Design review of a nanobody against a HesB-like selenoprotein from Filifactor

The target was the Filifactor HesB-like selenoprotein, possibly one domain of it: MIRFSHSYVFIQSQGGNNMSIRMNKEAADALKELLTSKGIEATDIRVFVAGFSCSGPQFNLAIDPAKEGDYSVEIDGFTLRAEQKLIDEFGGFEIKHFSDGTNSGIYIEPDIKPQSSCSSCGGGCH

The starting design was a 124-residue nanobody: QVQLQESGGGLVQTGGSLRLSCKASGRIDRFDAMAWSRQAPGKQREFVASIRTADGRTYYSGSVKGRFTVSRDNAKETVYLQMNDLKPEDSAVYYCAAVLNLGTTSSGPPLFYWGRGTQVTVSS

The site combined a target helix bearing Leu34 and Lys38 with strands bearing Phe48, Asn60 to Ile63, and Ser104 to Ile108. The binder's CDR3 loop paired with these strands through backbone hydrogen bonds, while CDR1 lay near target Lys38 and Ile40. Residues are numbered sequentially along each chain, not by an antibody scheme. All structures and binding outcomes here were computed rather than measured.

The first trial, G103S, was built from the starting design and predicted to be a much stronger binder. In CDR3, Gly103 had only grazed target Ser104 and Gly105, whereas serine rested against Phe98 and Gly105, probably filling space that glycine left empty. Binder Thr104 also gained a hydrogen bond to target Asn103, and binder Gln1 reached target Ile40. This became the working design.

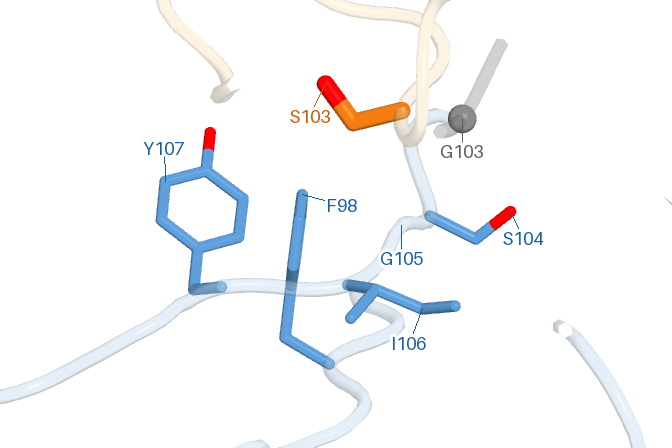
G103S near target Phe98, Ser104 and Gly105, with the old residue gray, the new one orange and the target blue. Only one of the repeated predictions is pictured each time, with dashes for its possible hydrogen bonds; the text goes by what most predictions agree on, which may be fewer bonds.

F31Y with L111I was predicted to be far weaker than the working design. Binder Leu111 had nestled among target Leu35, Leu61 and Ile63, while Phe31 in CDR1 skimmed target Lys38 and Ile40. The variant could not be placed reliably. Isoleucine branches nearer the backbone and may fit that hydrophobic patch poorly, but neither replacement was tested alone.

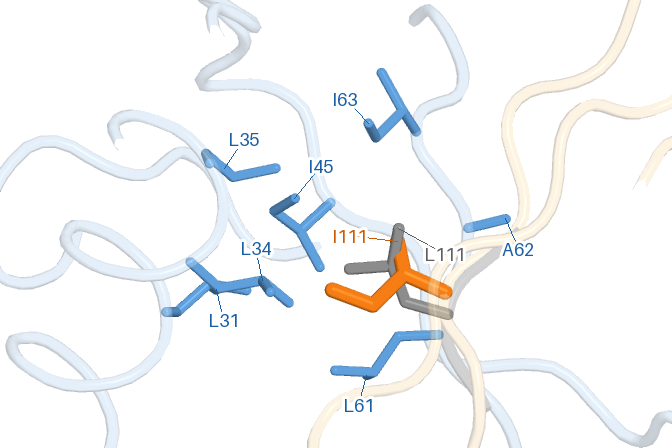
L111I among target Leu35, Leu61 and Ile63.

Under L111M and F112R, predicted affinity went down sharply. Binder Phe112 had covered target Phe48, Asn60 and Ala62 while its backbone paired with Leu61 and Ile63. No dependable complex emerged, so it is only an inference that flexible methionine and positively charged arginine unsettled this stretch of CDR3.

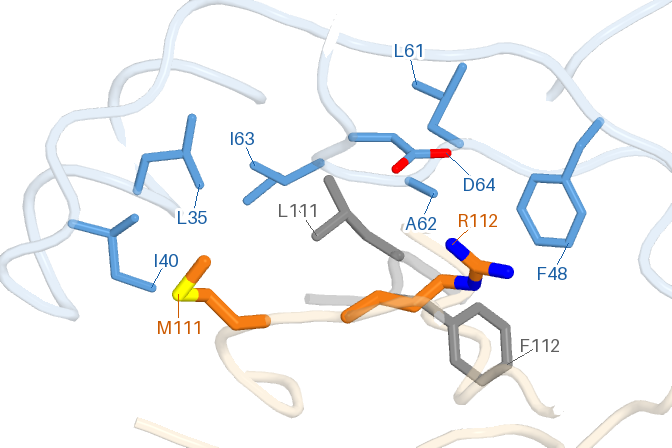
L111M and F112R beside target Leu35, Phe48 and Ile63.

F31D, L102R and S107A together were expected to lower affinity greatly. Binder Leu102 had lain against target Leu61 and Ile106, whereas binder Phe31 made little contact and Ser107 none that lasted. Burying arginine's charge on that nonpolar surface is a plausible cost, though the variant's position was too uncertain to show it.

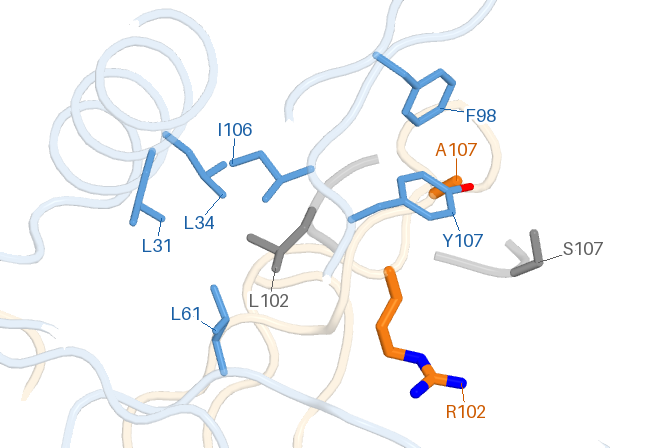
L102R and S107A, overlaid on the earlier design's pose, near target Leu61, Ile106 and Tyr107.

Modelled binding after L100F, L102F and G108N deteriorated severely. Binder Leu100 had met target Leu34 and Lys38, next to the patch held by binder Leu102, and binder Gly108 had brushed target Tyr107. Two aromatic rings may have crowded the site, but no trustworthy arrangement was found.

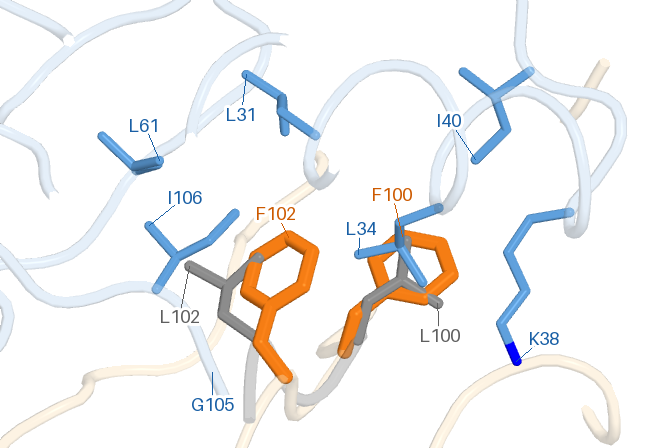
L100F and L102F near target Leu34, Lys38, Leu61 and Ile106.

The next trial made L100F alone, and it was predicted to be much the weaker binder. Phenylalanine kept the contact with target Lys38 but exchanged Leu34 for Ile40. This one replacement sufficed for a large loss, which suggests that shape against the helix mattered more than added hydrophobic bulk.

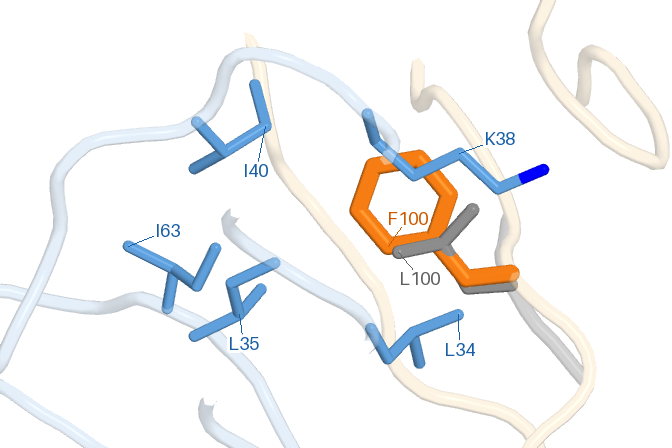
L100F beside target Leu34, Lys38 and Ile40.

Against the working design, L102I, S107L and L111I together were computed to be far weaker. Binder Ser107 had no lasting partner, but both replaced leucines had leaned on target Leu61 and a nearby isoleucine. The variant had no reliable placement. Because isoleucine preserves size and hydrophobicity, branching may be the problem, although S107L could have contributed.

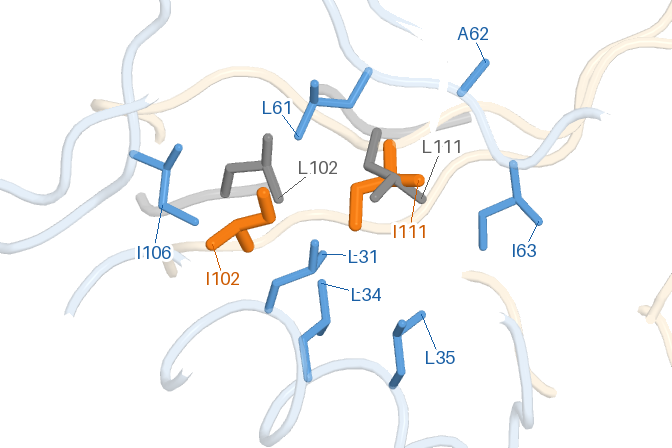
L102I and L111I near target Leu35, Leu61, Ile63 and Ile106.

Under T104N, G108L and P110A, predicted affinity went up. Binder Asn104 kept threonine's bonds to target Ser104, added one to the Thr102 backbone, and rested on Asn103 instead of hydrogen bonding to it. Binder Ala110 kept the backbone pairing with target Leu61 and gained a backbone bond to Asn60, perhaps because alanine has the amide hydrogen that proline lacks. Binder Leu108 merely brushed target Gln58 and Asn60. The credit could not be divided, and all three entered the working design.

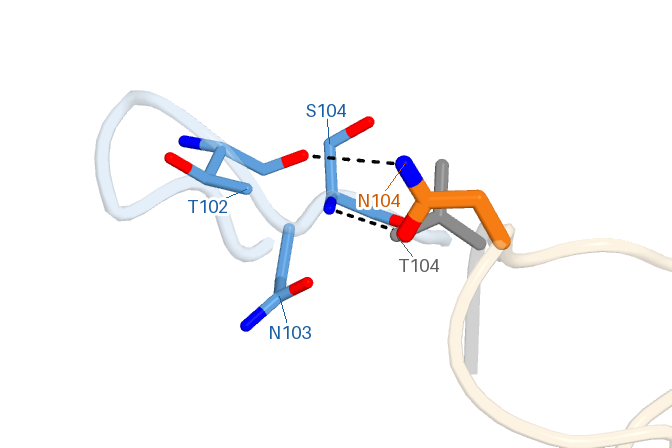
T104N beside target Thr102, Asn103 and Ser104.

L108V was expected to leave affinity intact. Valine sat more closely against target Gln58, while binder Pro109 lost its contact with target Asn60. These small shifts may have cancelled or mattered little, and the replacement was not kept.

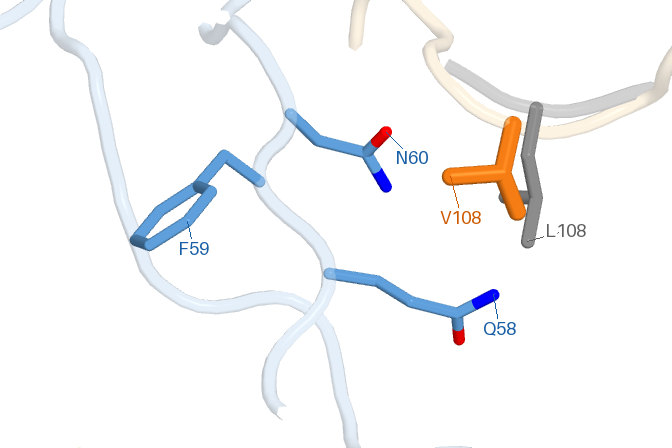
L108V near target Gln58, Phe59 and Asn60.

Predicted binding after R30L remained comparable. This CDR1 residue lost its side-chain hydrogen bond to the backbone of target Lys38 but kept the bond made by its own backbone. The arginine side chain therefore seemed to add little, though it stayed in the working design.

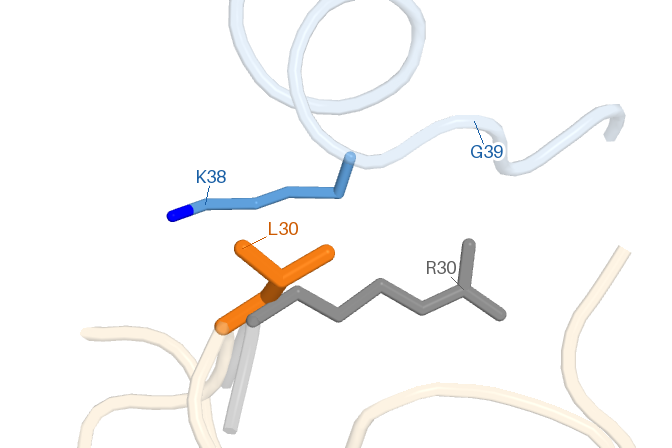
R30L beside target Lys38 and Gly39.

The variant with L108G and F112E was predicted to be the stronger binder. Restoring glycine removed the faint contacts of binder Leu108. Binder Glu112 still lay against target Phe48 and kept the backbone pairing with Leu61 and Ile63, but gave up Ala62 and now hydrogen bonded to Asn60. Glutamate may suit this spot because its methylenes can meet the ring while its carboxylate accepts a bond from the amide. Neither replacement was isolated, and both were carried forward.

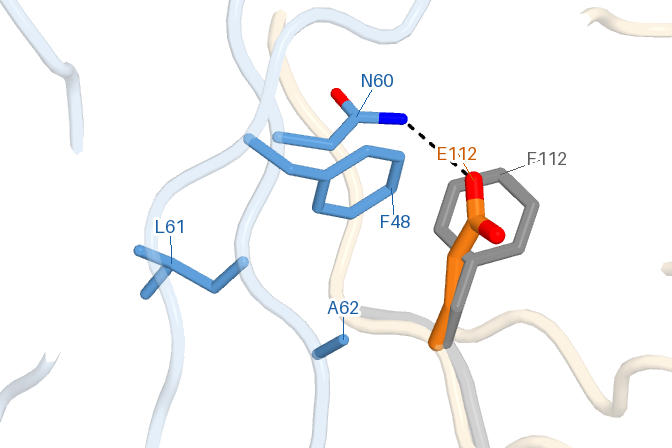
F112E near target Phe48, Asn60, Leu61 and Ala62.

F31S with A110L was modelled as weaker than this working design. Binder Phe31 had by now settled against target Ile40, and serine lost that contact. Binder Leu110 kept both backbone bonds and added packing against target Asn60. Elsewhere, binder Gln1 and Arg30 each lost a hydrogen bond, and binder Leu111 parted from target Leu35. Removing the ring may have loosened the helix side of the interface.

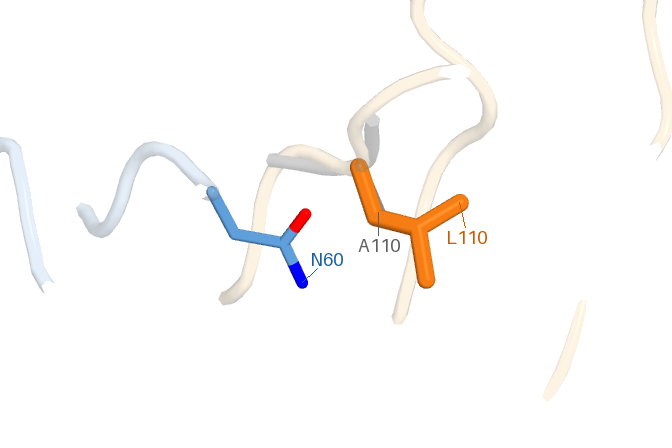
A110L beside target Asn60.

Under N104T and T105P, predicted affinity held steady. Binder Thr104 retained only the backbone pairing with target Ser104, and binder Pro105 met target Asn103 as threonine had. The extra bonds from asparagine thus seemed dispensable, unless proline compensated for them. The working design was unchanged.

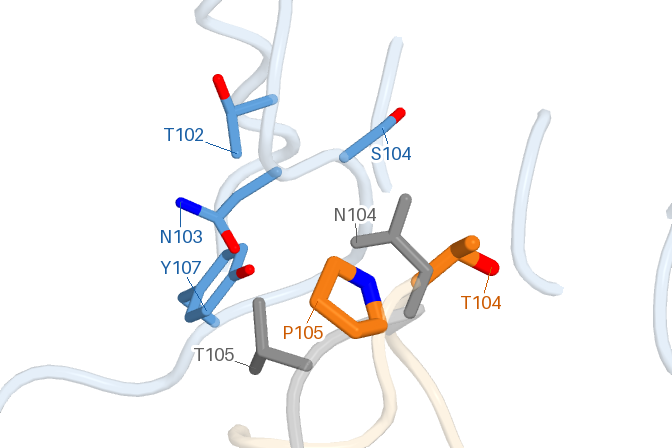
N104T and T105P near target Thr102, Asn103 and Ser104.

F31D, L100I and L102Y were expected to lower affinity steeply. Binder Asp31 lost target Ile40, while binder Ile100 still met target Leu34 and Lys38. Binder Tyr102 lay against target Gly105 and Ile106, losing both the Leu61 contact and the backbone bond to Ile106, and the next two binder residues also shed contacts. The larger ring may have pried the strands apart, though the other replacements could share the blame.

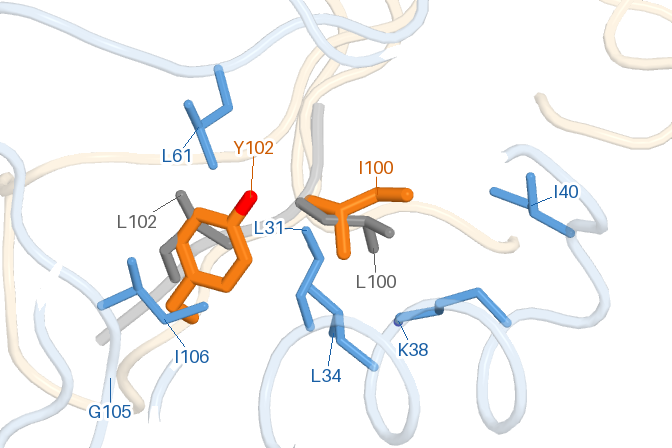
L100I and L102Y near target Leu34, Lys38, Leu61 and Ile106.

Computed binding after T105S remained comparable. Without threonine's methyl group, the residue left target Asn103 and only skimmed Tyr107, suggesting that the original contact was peripheral. It was not adopted.

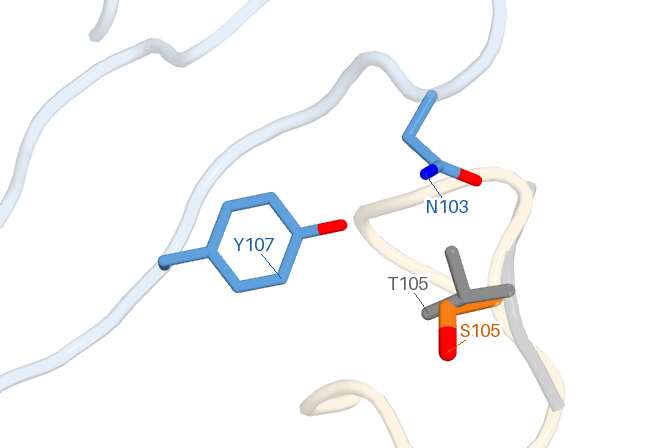
T105S near target Asn103 and Tyr107.

The A110R variant was predicted to be neither stronger nor weaker, and alanine stayed. Like leucine earlier, arginine preserved the backbone bonds to target Asn60 and Leu61 and added packing against Asn60. This tolerance of bulk points toward F31S as the cause of the loss in that earlier pair, without proving it.

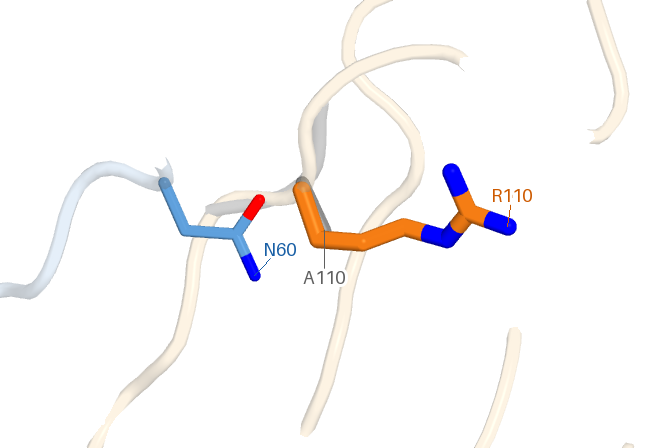
A110R beside target Asn60.

The best design overall carried G103S, T104N, P110A and F112E, and was predicted to bind far more strongly than the start, with a confidently modelled interface: QVQLQESGGGLVQTGGSLRLSCKASGRIDRFDAMAWSRQAPGKQREFVASIRTADGRTYYSGSVKGRFTVSRDNAKETVYLQMNDLKPEDSAVYYCAAVLNLSNTSSGPALEYWGRGTQVTVSS

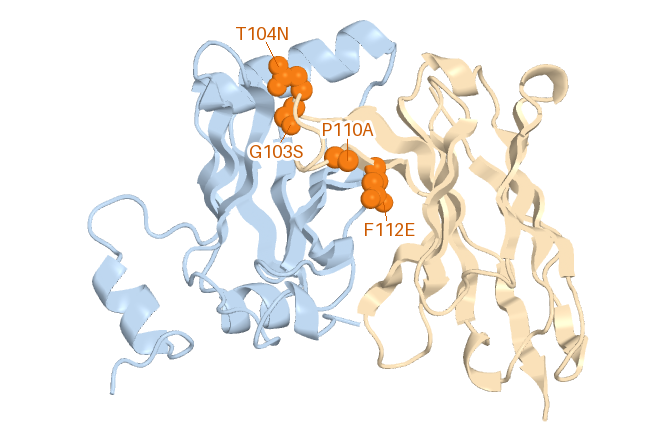
The final complex, with the target pale blue, the binder pale orange and side chains that differ from the start as orange spheres.

The predictions favor a CDR3 that pairs its backbone with the target strands at binder positions 102, 104, 110 and 112, and sets leucines at 100, 102 and 111 against target Leu34, Leu35, Leu61, Ile63 and Ile106. In the binder, they favor serine over glycine at 103, the only gain traced to a single replacement. With less certainty, they favor phenylalanine at 31, a residue other than proline at 110, and glutamate at 112 facing target Asn60. Binder positions 30, 104, 105, 108 and 110 appeared to allow some variation. The predictions argue against phenylalanine at 100 and against disturbing the three leucines generally: every variant that replaced any of them was predicted to bind far more weakly, although 102 and 111 were only changed alongside other positions.